# Pairing a minibinder with a strand of a DUF5615 protein

Let us begin with one arginine. It sat on a strand near the end of our target, a bacterial DUF5615 domain-containing protein, and three residues of an 84-residue starting minibinder converged on it.

The target: MKLKHISLLTDENISPKVVIRLRQMGLDVLDTKEQQWHGTDDEDLMNIAYQQHRFILTHDSDFGTLVINQGKPCYGILYLRLKNLKPDNVSQVCCDLFQRDMEIAPYTIWVIEETRIRIRHLITT

The starting binder: HDDPNIKYEMELTKQDGSKLYFGFDENKNLLKIEEYDKNGKLIFYKKINYTSEETHEKILKAFKAGPKELAKIMLEVLEEYKKQ

The predicted pose of the binder on its target:
Amino acid sequence: MKLKHISLLTDENISPKVVIRLRQMGLDVLDTKEQQWHGTDDEDLMNIAYQQHRFILTHDSDFGTLVINQGKPCYGILYLRLKNLKPDNVSQVCCDLFQRDMEIAPYTIWVIEETRIRIRHLITT
Amino acid sequence: HDDPNIKYEMELTKQDGSKLYFGFDENKNLLKIEEYDKNGKLIFYKKINYTSEETHEKILKAFKAGPKELAKIMLEVLEEYKKQ
Repeated sequence: MKLKHISLLTDENISPKVVIRLRQMGLDVLDTKEQQWHGTDDEDLMNIAYQQHRFILTHDSDFGTLVINQGKPCYGILYLRLKNLKPDNVSQVCCDLFQRDMEIAPYTIWVIEETRIRIRHLITT
Repeated sequence: HDDPNIKYEMELTKQDGSKLYFGFDENKNLLKIEEYDKNGKLIFYKKINYTSEETHEKILKAFKAGPKELAKIMLEVLEEYKKQ
């Protein structure tokens, strides 16, 4: 599917400013901070994202670890591994990312750094 | 090897913990292949100087594929370069 057409679940560490910018670009964003999900952990978020066909956008490496090390199902992860975490920079990185003419498949983990994109997965066979 | 020309990377982890890395430039031209065993020892390295049109088309398809198809394609690419 086209990268610019995916649906997102943003975890609690994604600034509201970034969420606003993503929505201004036309992305479908479910933001954890806007929900009344008391006691929700990372595994619960992965299940919600899986059921709703949403890629998790996060600053937290723990989601990728759950998939790679524990085999937890996920619909996909965009892990922002950035040196500059100020909301303006994160917004610009996301803007540049989602304007690319690229495709992404479900069940994929992308690690987004300032200078490169890394695609990660576990070979099960 | 942190190469500033690497703009995309694929990291495949096998069930035994061994890892494959494929490094690409901004146009998704393959630049290098690295294979590490489960203990983190480098067991294969190749700097890529030429890629056929057929192989490059497979790589572009892999970038769009889900995990299973991506792994299948890139393991085939690995075997092509191991024969050289």

That arginine was the target's Arg116. Beyond it, the binder's first strand paired with target residues Ile117 to Ile123, with two binder helices alongside. Both the structures and the verdicts on binding drawn from them were computed, not measured. Each variant put one substitution into the incumbent, the best design up to that point.

## 1. Asp3→Trp

Introducing Asp3→Trp brought a steep decline in predicted binding. From a binder loop, the aspartate had hydrogen-bonded to the backbone of the target's Arg116. With tryptophan, no reliable pose emerged, so perhaps that small polar anchor mattered.

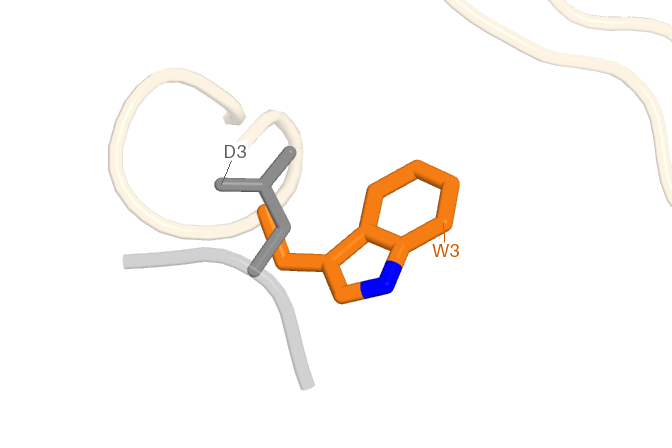
Asp3→Trp, with the old side chain gray and the new one orange; target residues, blue in these close-ups, are too distant to appear. Dashes in these pictures mark polar contacts in a single prediction; some don't hold up in repeat predictions, and the text doesn't count them.

## 2. Glu9→Phe

Modelled binding for Glu9→Phe was far worse than the incumbent's. This strand glutamate had paired its backbone with the target's Ile117 and Ile119 and formed a salt bridge with Arg118. Phenylalanine cannot complement that charge, which may explain why the complex could not be placed with confidence.

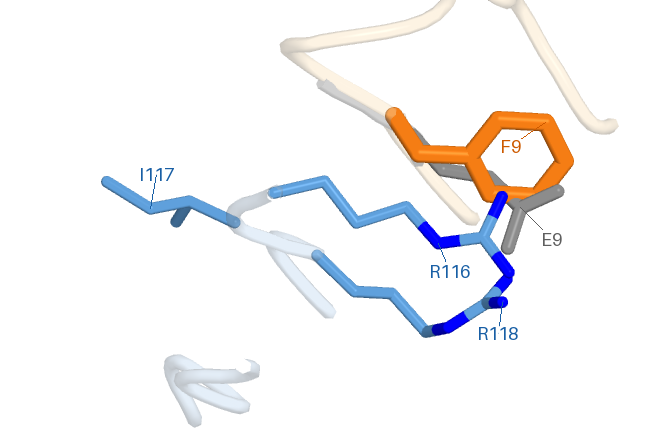
Glu9→Phe beside the target's Arg116, Ile117 and Arg118.

## 3. Phe63→Ile

For Phe63→Ile, the prediction was a large loss of affinity. The ring had reached from the binder's first helix to the target's Ile119. Isoleucine left the pose uncertain, suggesting that hydrophobicity without the right shape was insufficient.

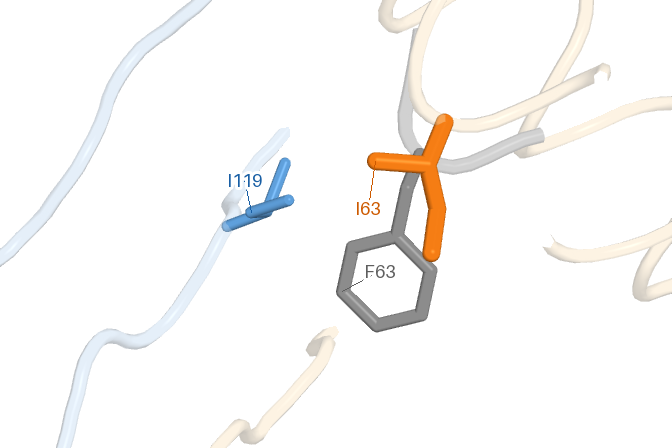
Phe63→Ile near the target's Ile119, with the variant laid onto the earlier pose.

## 4. His56→Phe

In this binder, His56→Phe was an improvement for predicted binding. The histidine, also on the first helix, had made no lasting target contact. Phenylalanine settled against the target's Met102, plausibly a good nonpolar match. The pose shifted too: the binder's Met10 met the target's Ile119, and its Glu9 bridged to Arg116, while its Glu11 and Leu12 let go of His121. This variant became the incumbent.

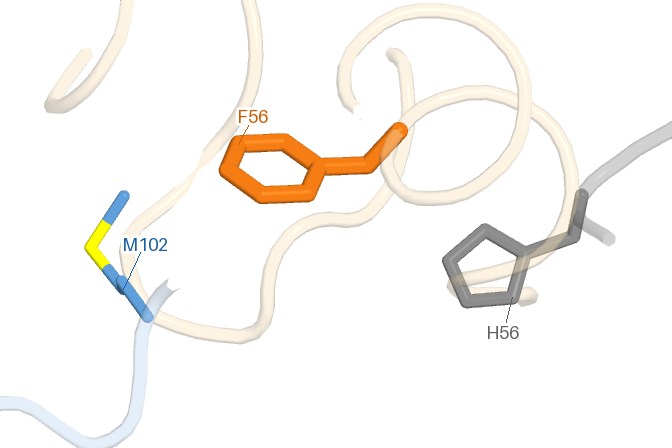
His56→Phe by the target's Met102, with the old binder laid onto the new pose.

## 5. Met74→Lys

Introducing Met74→Lys sent predicted binding sharply down. Neither side chain, on the second helix, touched the target consistently, yet the binder's Ile6 and Glu9 lost contacts with the target's arginines. A charge here may have disturbed the binder's own packing, though the contacts cannot tell us.

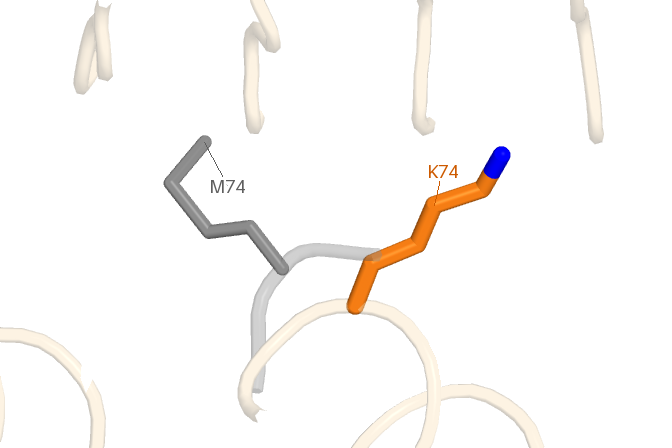
Met74→Lys, with no target residue near enough to draw.

## 6. Ile6→Met

Ile6→Met was expected to bind about as well as the incumbent. Like isoleucine, methionine lay against the target's Arg116 from the binder's loop, and it added a backbone hydrogen bond there. The binder's Lys7 gained contacts with the target's Thr115, but its Glu9 lost the bridge to Arg116. These changes may have cancelled, and isoleucine stayed.

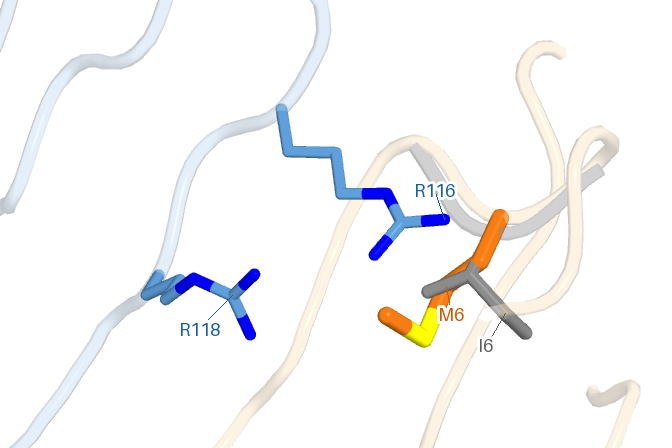
Ile6→Met with the target's Arg116 and Arg118.

## 7. Asp2→Glu

For Asp2→Glu, the prediction was essentially no change in affinity. In the incumbent, this loop aspartate only grazed the target's Arg116, whereas the longer glutamate formed a salt bridge. An ion pair so near the chain's end was perhaps worth little, and we kept the incumbent.

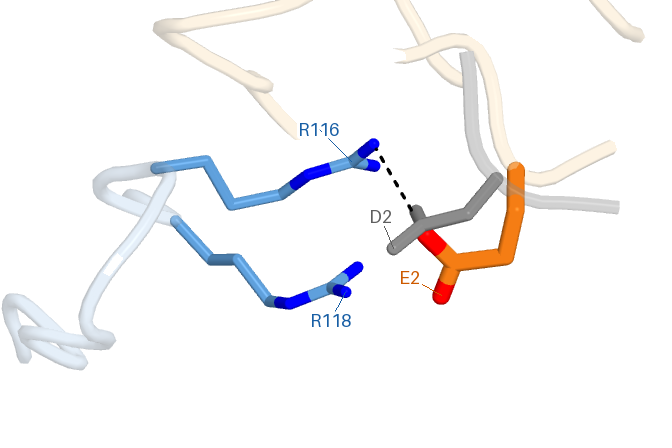
Asp2→Glu near the target's Arg116 and Arg118.

## 8. Pro67→Ser

Pro67→Ser was a major setback for modelled binding. On the second helix, proline had rested against the target's His121, Ile123 and Thr125. Serine instead hydrogen-bonded to His121 and the backbone of Tyr107. The pose moved, and the binder's Phe56 left the target's Met102. The new bonds apparently could not replace proline's fit.

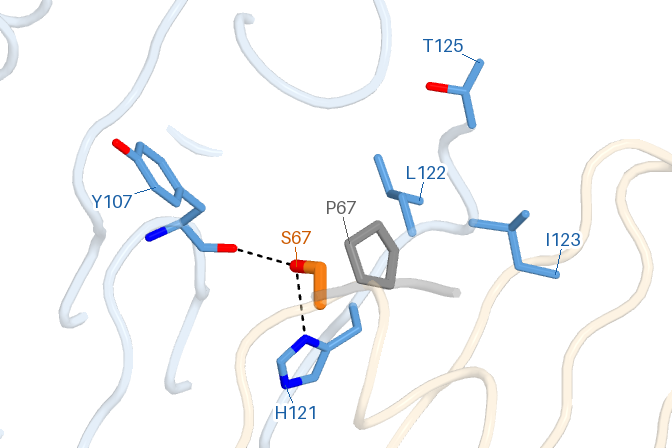
Pro67→Ser among the target's Tyr107, His121, Ile123 and Thr125.

## 9. Pro67→Ile

Introducing Pro67→Ile gave a large drop in predicted binding. Of proline's three target partners, isoleucine kept only His121, and the binder's Gln15 lost its hydrogen bond to the target's Thr125. With polar and nonpolar replacements both faring badly, proline's compact, rigid ring was probably what suited this spot.

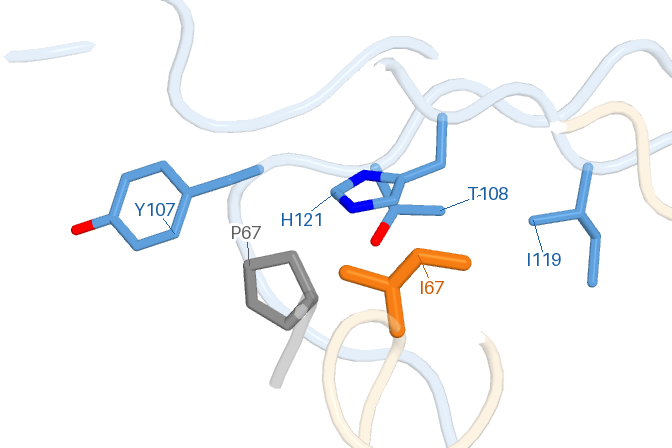
Pro67→Ile near the target's Tyr107 and His121, with the old binder laid onto the new pose.

## 10. Lys7→Ala

Computed binding for Lys7→Ala was roughly level with the incumbent's. This strand position held the target's Ile117 backbone to backbone, and alanine did likewise. The lysine side chain seemed dispensable, but with nothing gained, it remained.

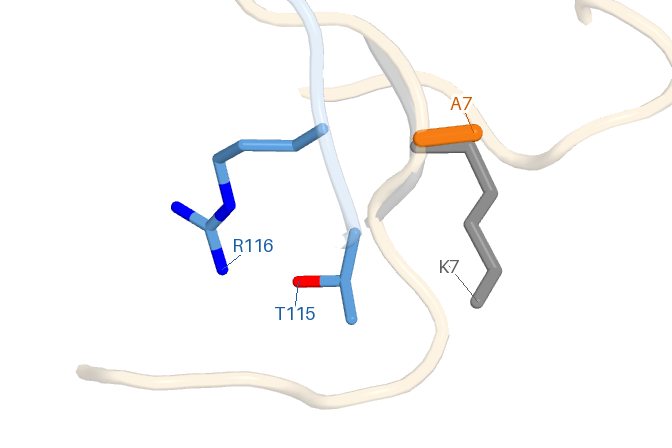
Lys7→Ala beside the target's Thr115 and Arg116.

## 11. Lys7→Pro

For Lys7→Pro, we saw a heavy predicted loss of affinity. The backbone bond to the target's Ile117 survived, but the pose shifted. Despite new contacts farther along, the binder's Ile6 came off the target's Arg116, and its Met10 off Ile119. Since alanine was tolerated, the likely cause was proline's constrained backbone, which fits strands poorly.

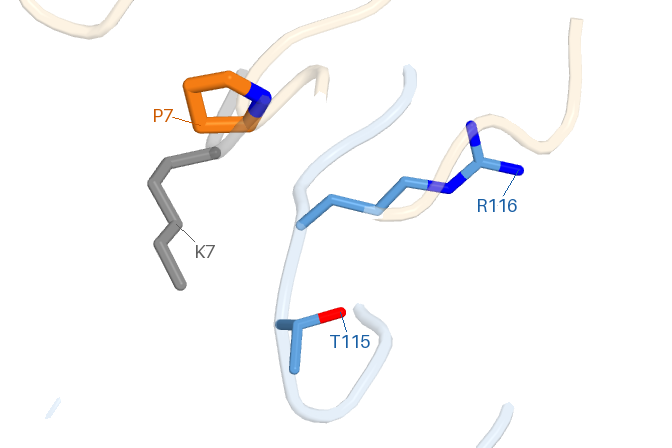
Lys7→Pro beside the target's Thr115 and Arg116.

## 12. Met10→Phe

Met10→Phe was a setback for predicted binding. Both side chains leaned from the strand onto the target's Ile119, but with phenylalanine, the binder's Asp3 and Ile6 lost hold of the target's Arg116. The stiffer, bulkier ring may have nudged that loop away.

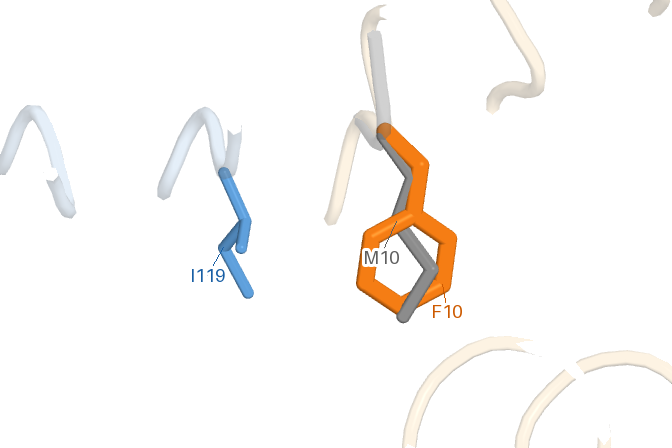
Met10→Phe against the target's Ile119.

## 13. Phe63→Trp

Introducing Phe63→Trp produced a steep fall in modelled binding. By now, phenylalanine touched the target's Thr108, Ile119, Arg120 and His121. Tryptophan retained only Ile119, and in the shifted pose the binder's Phe56 lost the target's Met102. Taken with the isoleucine variant, this suggested a niche shaped for phenylalanine.

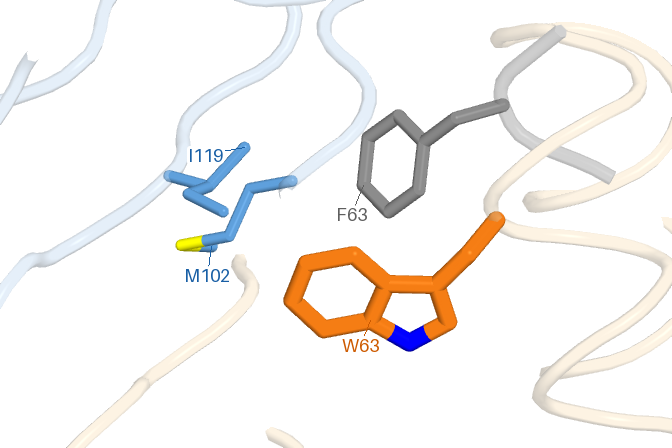
Phe63→Trp with the target's Met102 and Ile119, the old binder laid onto the new pose.

## 14. Glu11→Leu

Glu11→Leu was expected to bind worse than the incumbent. Glutamate had paired its backbone with the target's Ile119 and formed a salt bridge with Arg120. Leucine touched the target's Ile68 and paired with His121 and Ile123 instead. Losing the acid may have let the strand slip out of register.

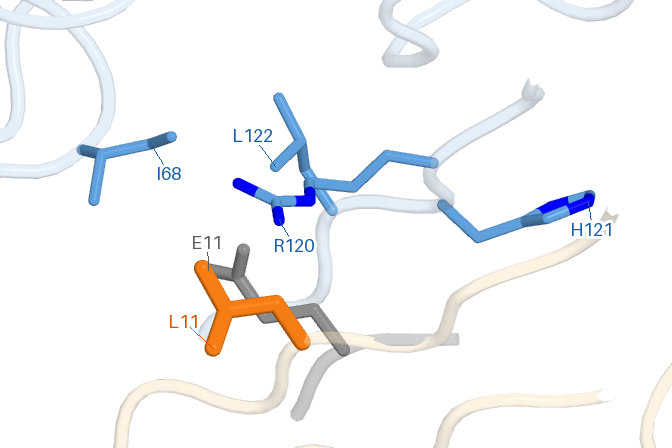
Glu11→Leu among the target's Ile68, Arg120 and His121, with the old binder laid onto the new pose.

## 15. Leu12→Gly

For Leu12→Gly, the prediction was a gain of affinity. Neither residue at this strand position contacted the target steadily. Elsewhere, the binder's Thr13 reached the target's Thr124, its Leu60 joined Met102, and its Phe63 hydrogen-bonded through the backbone to His121. Salt bridges to the target's Arg116 and Arg120 disappeared, as did a hydrogen bond to Thr125. Removing bulk perhaps let the binder settle more snugly, and this became the incumbent.

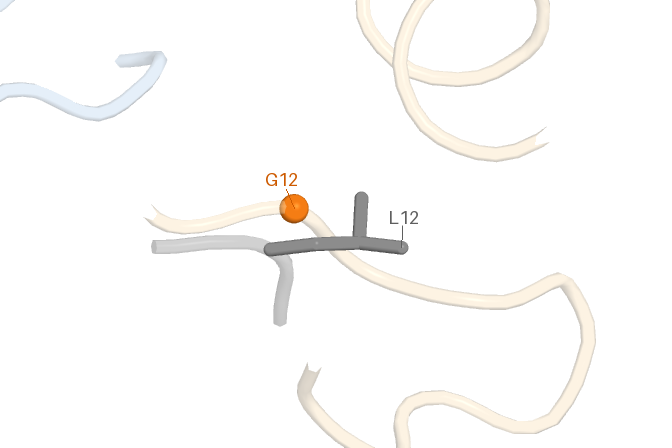
Leu12→Gly, with no target residue close enough to show.

## 16. Glu11→Lys

Glu11→Lys was a severe setback for predicted binding. Glutamate had still lain against the target's Arg120, even without a salt bridge. Lysine brought a like charge near that arginine and, in a different pose, touched the target's Ile68 and swapped backbone partners from Ile119 to His121 and Ile123. As with leucine, the register apparently slipped, with repulsion possibly adding to the cost.

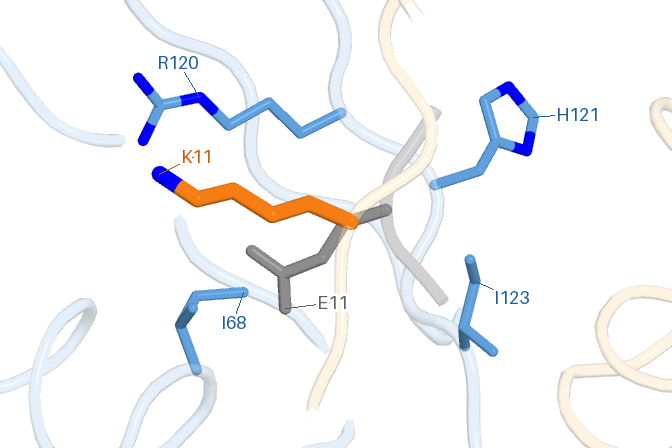
Glu11→Lys near the target's Ile68, Arg120, His121 and Ile123, with the old binder laid onto the new pose.

## What this target asked of a binder

The best design carried His56→Phe and Leu12→Gly. It had a confidently modelled interface and was predicted to bind far better than the starting design.

Its sequence: HDDPNIKYEMEGTKQDGSKLYFGFDENKNLLKIEEYDKNGKLIFYKKINYTSEETFEKILKAFKAGPKELAKIMLEVLEEYKKQ

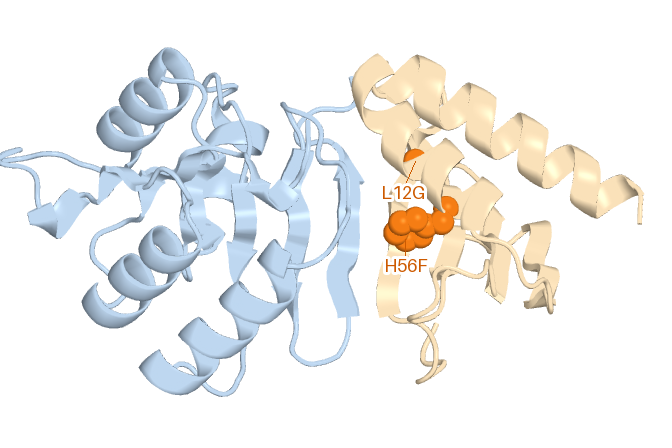
The final complex, with the target pale blue, the binder pale orange and the substituted positions as orange spheres.

So what did the predictions favor? First, a strand held in register, with binder positions 7, 9 and 11 pairing with the target's Ile117 and Ile119. They favored glutamates at 9 and 11, facing the target's Arg118 and Arg120, and aspartate at 3, by Arg116. Binder positions 2, 6 and 7 tolerated modest changes.

Second, they favored nonpolar side chains of particular shapes. The binder's Phe56, joined by Leu60, covered the target's Met102; its Met10 and Phe63 met Ile119; and its Pro67 rested on His121. Glycine did better than leucine at binder position 12.

The things to avoid, by these predictions, were hydrophobic or positive replacements for the binder's acids facing the arginines, proline at 7, extra bulk at 10, reshaping 63 or 67, and lysine at 74, even though that position made no steady contact with the target.